User: What is the target, and where does the antibody sit on it?

Target: MIHRVNQFYAADNQAQSLKEFFQELVDYINNSEGCMGCQLLQDEQDDSHFVILEQWQTKEAHQASLNQYPADKMQAAMPLFGKPPEGDYYTLIKE

Starting Fv: VH: QVQLQQSGAELVKPGASVKLSCKASGYTLTVSFMNWVRQRPEQGLEWIGWIFTANGNIQYNEKFKGKATLTTDTSSSTAYMQLSRLTSEDSAVYFCARLEWFRQLDYWGQGTLVTVSA VL: DIVMTQSPATLSVTPGDRVSLSCRASQSISSRLHWYQQKSHESPRLLIKYASESESGIPSRFSGSGSGSDFTLSINSVEPEDVGVYYCQNGNPDSLTFGAGTKLELK

Predicted starting complex, target first:
Amino acid sequence: MIHRVNQFYAADNQAQSLKEFFQELVDYINNSEGCMGCQLLQDEQDDSHFVILEQWQTKEAHQASLNQYPADKMQAAMPLFGKPPEGDYYTLIKE
Amino acid sequence: QVQLQQSGAELVKPGASVKLSCKASGYTLTVSFMNWVRQRPEQGLEWIGWIFTANGNIQYNEKFKGKATLTTDTSSSTAYMQLSRLTSEDSAVYFCARLEWFRQLDYWGQGTLVTVSA
Amino acid sequence: DIVMTQSPATLSVTPGDRVSLSCRASQSISSRLHWYQQKSHESPRLLIKYASESESGIPSRFSGSGSGSDFTLSINSVEPEDVGVYYCQNGNPDSLTFGAGTKLELK
């Protein structure tokens, strides 16, 4: 099991639209092969800041899900992002 | 195959402006943040800023606000940087570089030499 | 602003040496640090992203470590082709600043 932690930032006045996009994206991720869970979080102090916590059987499963996401849907969502996202893989040390 | 082709060398006088270009091919320009980096002689890399063509969002290094202006033309897949009020301190090589989604500069243009001389 | 401090400024080595290049951030940047190589008369090339993740196609002799404010690029057996300048970069999208670089040269 590997954890993926992604941080995203909405463009000005796009926080609600990005939230709606992420709610659909989370459904897609949860139905992806090798996904063990996915949680969407919004920063309490900054409505434009989102965190997506993902649990995958392998890094390869995460990459496959990313590669299979419809390119036209991702392209249509691009204007909703305000700056480059952050993300990396983590191993679980303690629960 | 991702390529970033930059415009040719510029020789300009102090006080002038110059507009540099960076043409992207092999990927969709609107899916990345185009960065600009200065390298003066005997000095390292200085980040100038990025522009996101999907919505026009821009972030500048504070040092370059008022000096650099970033724009894009999605129809030609080209990013631009205008440098204003040039001085000899602006003589440098200027690179464009693609920022992949998770903040790394994976593809770089070949650089454009700007020489400011009286 | 976050200042990235690299040391040493110049490192003279013999092929086969194991070397370490240091990068220190003035504030914690977590693992948001990237390393670049620039050979003479070339554009920079991404080596390591997020402190320790190797970019595709980079020789396995390059590795990165560290988090918070102290980071290291290691080359476990230097080759003549590794001559060049190595830059670390703060990965915060609000200020993607570089260190001053470490020049790697052969004795």

Advisor: The target is an ABM domain-containing protein from Thalassotalea. The site runs from a helix bearing Gln75 and Met78, through the loop from Phe81 to Pro85, into a strand with acidic Glu86 and Asp88. All structures and effects on binding here are computed predictions, not measurements. Numbering is sequential along each chain; antibody residues are marked VH or VL, and unmarked numbered residues are the target's.

User: What happens with leucine in place of both VH Trp50 and VH Trp101, and tyrosine in place of VL Arg32?

Advisor: VH Trp50 lies against Lys83 and Pro84, VH Trp101 covers Met78, Phe81 and Pro85, and the arginine pairs with Glu86. The mutant is predicted to be severely damaging relative to the parent, meaning the best design so far. No reliable pose emerges, perhaps because two broad rings and a salt bridge disappear together.

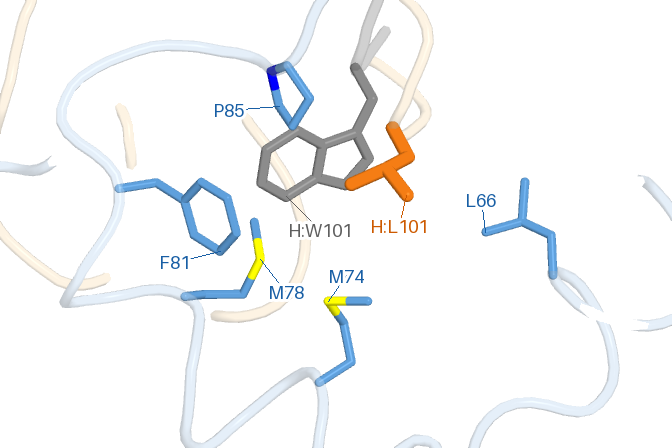
Leucine in place of VH Trp101 near Met78 and Phe81, with the old side chain gray, the new orange and target residues blue. These views use one predicted model apiece and draw its polar contacts as dashes; only those that persist from model to model count as bonds in the text.

User: And glycine in place of both VH Trp101 and VH Arg103, with serine in place of VL Pro93?

Advisor: The tryptophan covers the Met78 patch, the arginine has no stable partner, and the proline touches Pro84. This is predicted to be damaging. Serine keeps Pro84, but VH Gly101 only grazes Pro85, probably leaving hydrophobic surface uncovered. VL Arg32 also switches from Glu86 to Asp88.

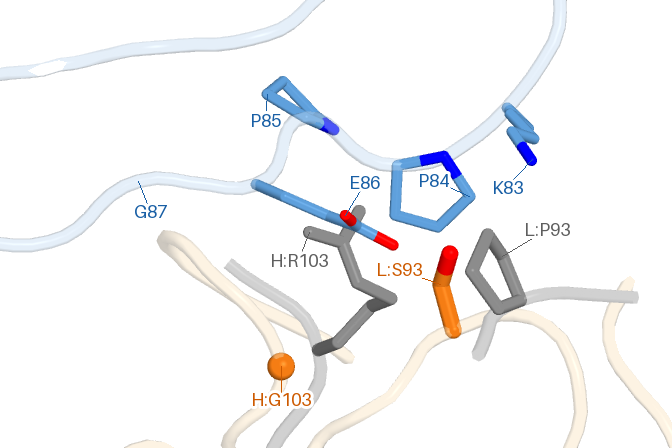
Serine in place of VL Pro93 and glycine in place of VH Arg103, near Pro84 and Glu86.

User: What about serine in place of VH Thr30, valine in place of VH Phe33 and methionine in place of VL Tyr50?

Advisor: The threonine hydrogen-bonds to Gln75, the phenylalanine rests on Lys83 and Pro84, and the tyrosine meets Asp88. The changes are predicted to be very damaging. The antibody's placement becomes uncertain, so contacts cannot explain why.

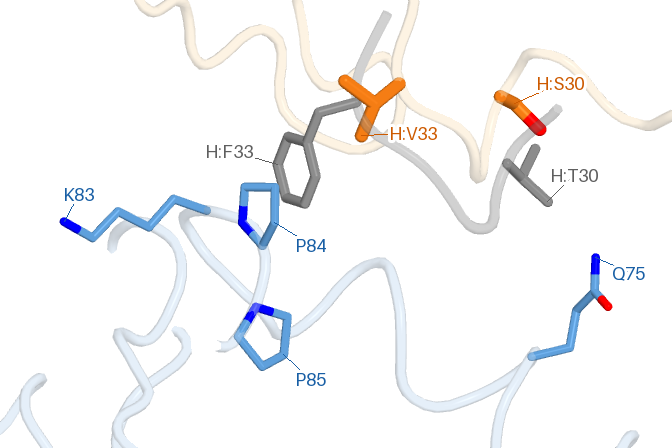
Valine in place of VH Phe33 and serine in place of VH Thr30, with Gln75 and Pro84.

User: Leucine in place of VH Phe33, phenylalanine in place of VH Arg103 and glycine in place of VL Arg32?

Advisor: VH Phe33 contacts the loop, VH Arg103 holds nothing steadily, and VL Arg32 pairs with Glu86. This set is predicted to be severely damaging. There is no dependable pose, though lost ring packing and charge pairing are plausible causes.

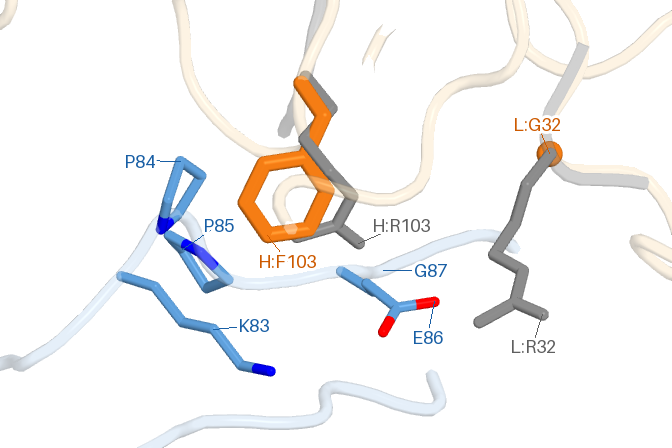
Phenylalanine in place of VH Arg103 and glycine in place of VL Arg32, overlaid on the parent's pose near Pro84 and Glu86.

User: How about asparagine in place of VH Phe52, isoleucine in place of VH Asn57 and proline in place of VL Ser95?

Advisor: The phenylalanine touches Met78 and Phe81, VH Asn57 bonds to the Gly82 backbone, and the serine has no regular contact. The mutant is predicted to be strongly advantageous and becomes the parent. VH Asn52 hydrogen-bonds to the backbones of Met78 and Phe81, isoleucine reaches Ala11, and proline finds no partner. VH Phe33 gains Met78, although VL Asp94 loses its salt bridge to Lys83. Satisfying exposed backbone may be what helps.

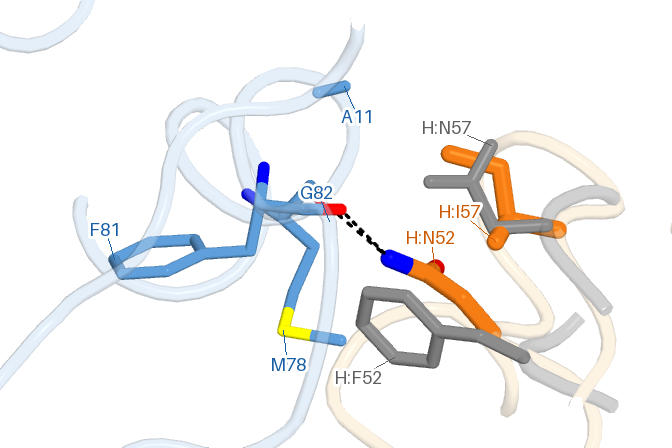
Isoleucine in place of VH Asn57 and asparagine in place of VH Phe52, with Ala11, Met78 and Phe81.

User: Threonine in place of VH Val31 and phenylalanine in place of VH Glu100?

Advisor: The valine touches Met74 and Gln75, while the glutamate lacks a steady partner. The pair is predicted to be advantageous and is carried forward. Threonine keeps Gln75 and phenylalanine takes up Met74, suggesting that a ring suits this nonpolar surface better than a charge.

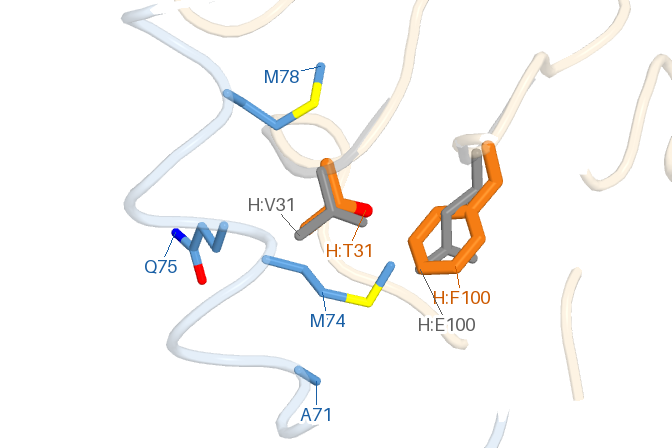
Threonine in place of VH Val31 and phenylalanine in place of VH Glu100, beside Met74 and Gln75.

User: What of phenylalanine in place of VH Thr31, valine in place of VH Asn55 and aspartate in place of VH Phe102?

Advisor: The threonine meets Gln75, and the asparagine bonds to the Pro79 and Phe81 backbones. VH Phe102 nestles among Asn6, Phe8, Leu66 and Pro85 through Gly87. The combination is predicted to be highly damaging. VH Phe31 adds Ala76, but valine cannot make those bonds and aspartate only brushes Arg4 and Leu66, probably leaving the pocket unfilled.

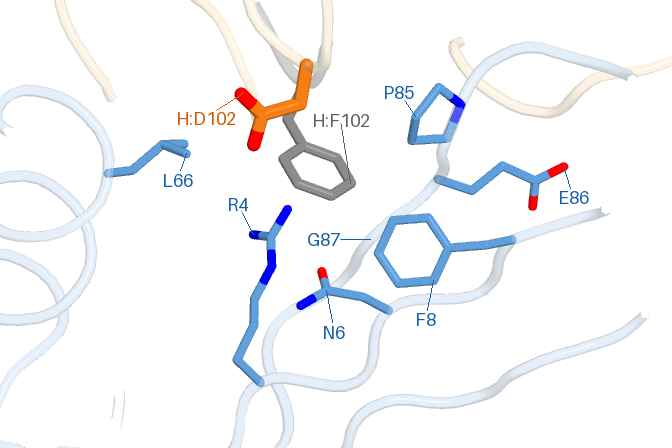
Aspartate in place of VH Phe102, among Arg4, Phe8 and Leu66.

User: Arginine in place of VH Thr31, glutamine in place of VH Trp50 and phenylalanine in place of VH Trp101?

Advisor: The threonine touches Gln75, VH Trp50 covers Lys83 and Pro84, and VH Trp101 now meets Phe21, Met74 and Phe81. These are predicted to be damaging. Arginine adds Ala71 and phenylalanine still reaches the hydrophobic patch, but glutamine loses Lys83 and VH Phe100 leaves Met74. Smaller replacements for the tryptophans may fit less snugly.

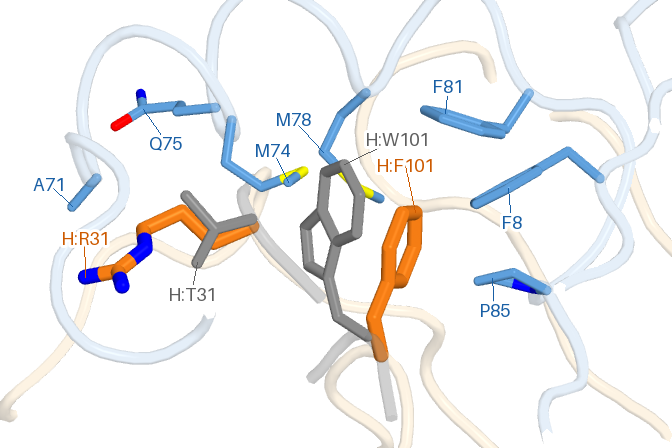
Phenylalanine in place of VH Trp101 and arginine in place of VH Thr31, with Ala71, Met74 and Phe81.

User: And asparagine in place of both VH Ser32 and VH Phe33, with phenylalanine in place of VH Trp101?

Advisor: The serine skims Met78, VH Phe33 spans Met78, Lys83 and Pro84, and the tryptophan reaches Phe21, Met74 and Phe81. The result is predicted to be damaging. Both asparagines make only faint contact, and the new ring settles on Leu66 and Met74. Thinner coverage of the loop is a likely cost.

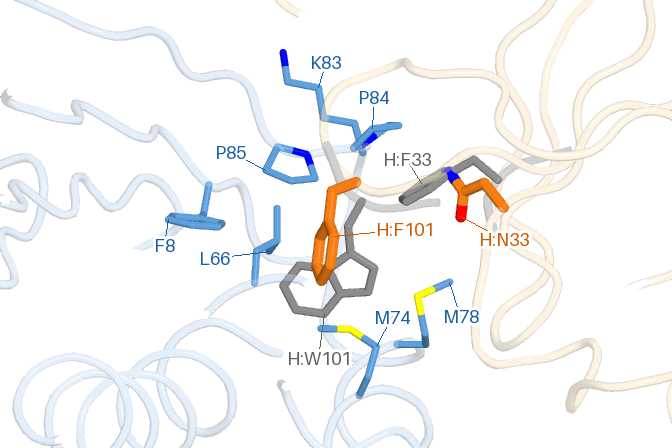
Phenylalanine in place of VH Trp101 and asparagine in place of VH Phe33, near Met74, Met78 and Pro84.

User: Leucine in place of VH Phe33, glutamine in place of VH Phe100 and phenylalanine in place of VL Ser52?

Advisor: VH Phe33 bridges helix and loop, VH Phe100 touches Met74, and the serine grazes Lys59. Together they are predicted to be very damaging to replace this way. The pose shifts: the new ring meets Lys59, but leucine misses Lys83 and glutamine gives up Met74. Central losses seem to outweigh a peripheral gain.

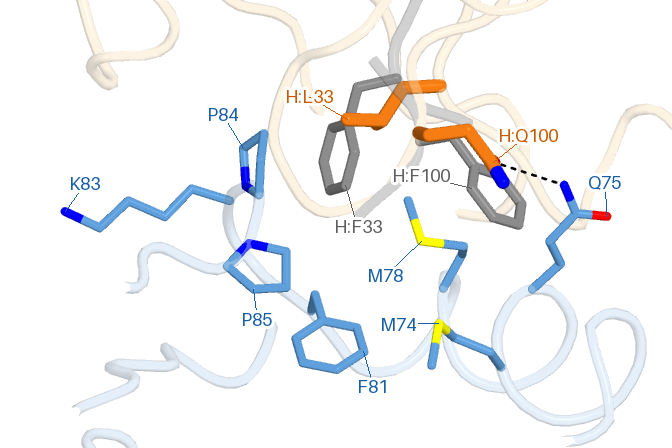
Leucine in place of VH Phe33 and glutamine in place of VH Phe100, with Met74, Met78 and Lys83.

User: What about glycine in place of VH Phe33, isoleucine in place of VH Phe102 and alanine in place of VL Pro93?

Advisor: The rings occupy the loop surface and the Phe8 pocket respectively, and the proline now touches Glu86. This mutant is predicted to be severely damaging. No trustworthy arrangement appears, possibly because both aromatic anchors are gone.

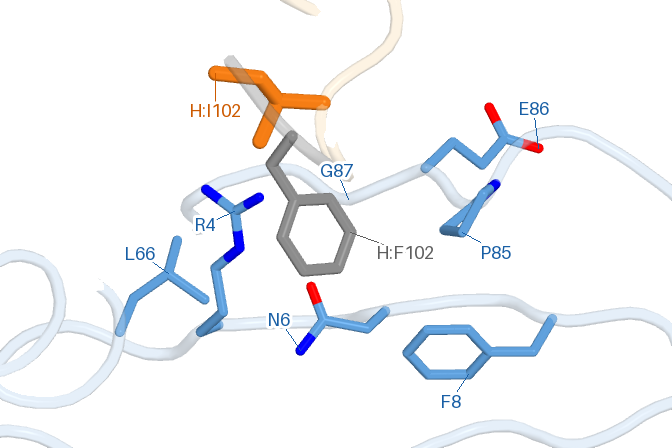
Isoleucine in place of VH Phe102, with Asn6, Phe8 and Pro85.

User: Leucine in place of both VH Asn52 and VH Trp101, and threonine in place of VH Phe102?

Advisor: The asparagine bonds to the Met78 and Phe81 backbones, the tryptophan covers the Met74 patch, and the phenylalanine fills its pocket. The changes are predicted to be damaging. The leucines touch Phe81 and Leu66 respectively, while threonine scarcely reaches Arg4 and Pro85. New backbone bonds from VH Arg103 and VL Tyr50 may partly offset the losses.

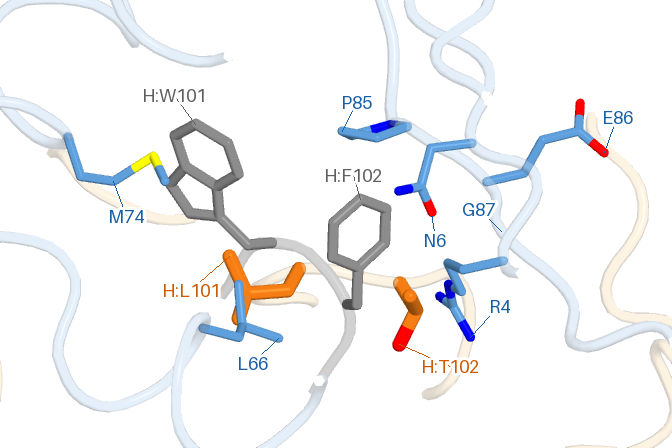
Threonine in place of VH Phe102 and leucine in place of VH Trp101, near Arg4, Leu66 and Pro85.

User: How about isoleucine in place of VH Phe33, glutamine in place of VH Asn52 and lysine in place of VL Ser31?

Advisor: The ring spans Met78, Lys83 and Pro84, the asparagine holds the target's backbone, and the serine brushes Asp88. This is predicted to be strongly damaging. Isoleucine retains only Pro84, glutamine bonds to Met78 but not Phe81, and lysine finds no lasting partner. The longer amide may fit the backbone poorly.

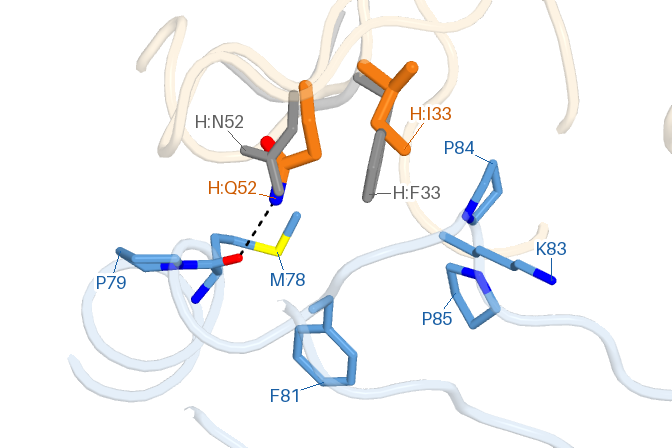
Isoleucine in place of VH Phe33 and glutamine in place of VH Asn52, beside Met78, Phe81 and Pro84.

User: Leucine in place of VH Trp101, arginine in place of VH Phe102 and proline in place of VL Gly91?

Advisor: The aromatics occupy the Met74 patch and Phe8 pocket, and the glycine skims Glu86. The set is predicted to be highly damaging. Leucine keeps only Met74, proline has no steady contact, and arginine lands near Arg4, where like charges probably repel.

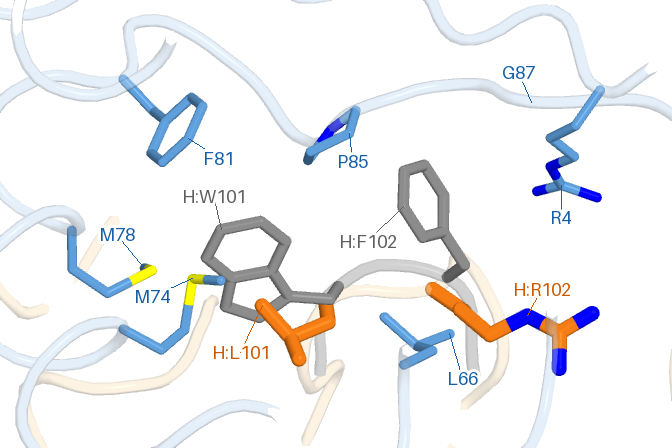
Arginine in place of VH Phe102 and leucine in place of VH Trp101, with Arg4 and Met74.

User: And histidine in place of VH Ser32, asparagine in place of VL Ser30 and isoleucine in place of VL Glu53?

Advisor: The serines lightly touch Met78 and Asp88 respectively, and the glutamate hydrogen-bonds to Gln63. The mutant is predicted to be advantageous and becomes the parent. Histidine and asparagine remain marginal, whereas isoleucine lies against Lys59, Gln63 and Tyr89. VH Phe100 moves from Met74 to Leu66 and Asn67, and VH Trp101 leaves Phe21 and Phe81. Broader packing around Gln63 plausibly helps.

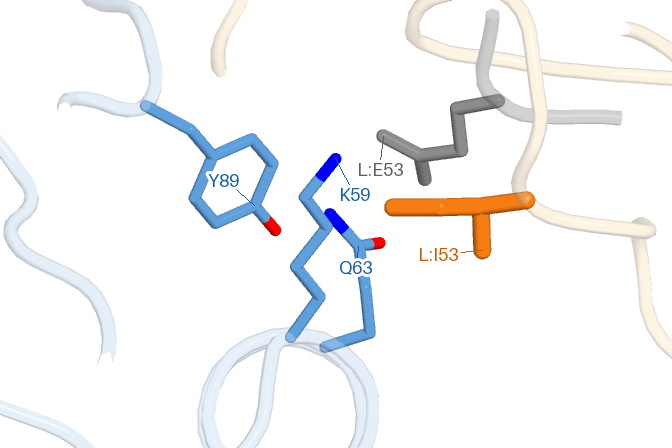
Isoleucine in place of VL Glu53, with Lys59, Gln63 and Tyr89.

User: Which design is best overall?

Advisor: That latest parent, whose accumulated changes are predicted to be strongly advantageous over the start, with a confidently modelled interface. It carries VH Thr31, VH His32, VH Asn52, VH Ile57, VH Phe100, VL Asn30, VL Ile53 and VL Pro95.

Its sequence: VH: QVQLQQSGAELVKPGASVKLSCKASGYTLTTHFMNWVRQRPEQGLEWIGWINTANGIIQYNEKFKGKATLTTDTSSSTAYMQLSRLTSEDSAVYFCARLFWFRQLDYWGQGTLVTVSA VL: DIVMTQSPATLSVTPGDRVSLSCRASQSINSRLHWYQQKSHESPRLLIKYASISESGIPSRFSGSGSGSDFTLSINSVEPEDVGVYYCQNGNPDPLTFGAGTKLELK

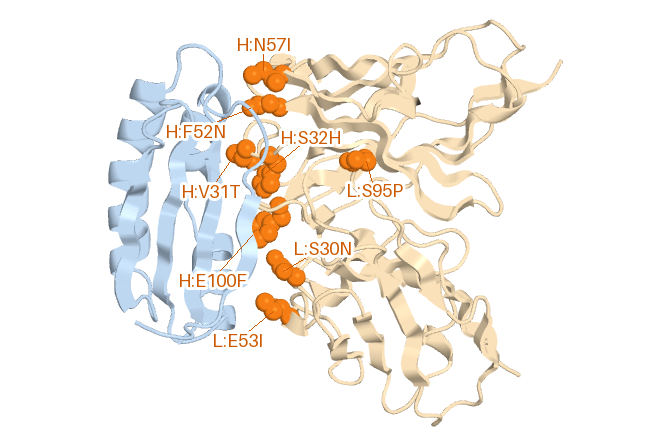
The whole final complex, with the target pale blue, the binder pale orange and side chains differing from the start as orange spheres.

User: What does this target want from a binder?

Advisor: Changes always come in groups, so individual roles are inferred. The predictions favor an aromatic core: VH Phe33 and VH Trp50 over Lys83 and Pro84, VH Phe100 and VH Trp101 around Leu66, and VH Phe102 in the Phe8 pocket. Around it they favor short amides, VH Asn52 and VH Asn55, for the backbone from Met78 to Phe81, and nonpolar VH Ile57 and VL Ile53 at the edges. In the best model, VH Arg103 and VL Arg32 supply positive partners for Glu86 and Asp88.

The predictions argue against shrinking the core rings, even to leucine or isoleucine, putting either charge in place of VH Phe102, or trading the backbone-bonding asparagines for longer or nonpolar side chains.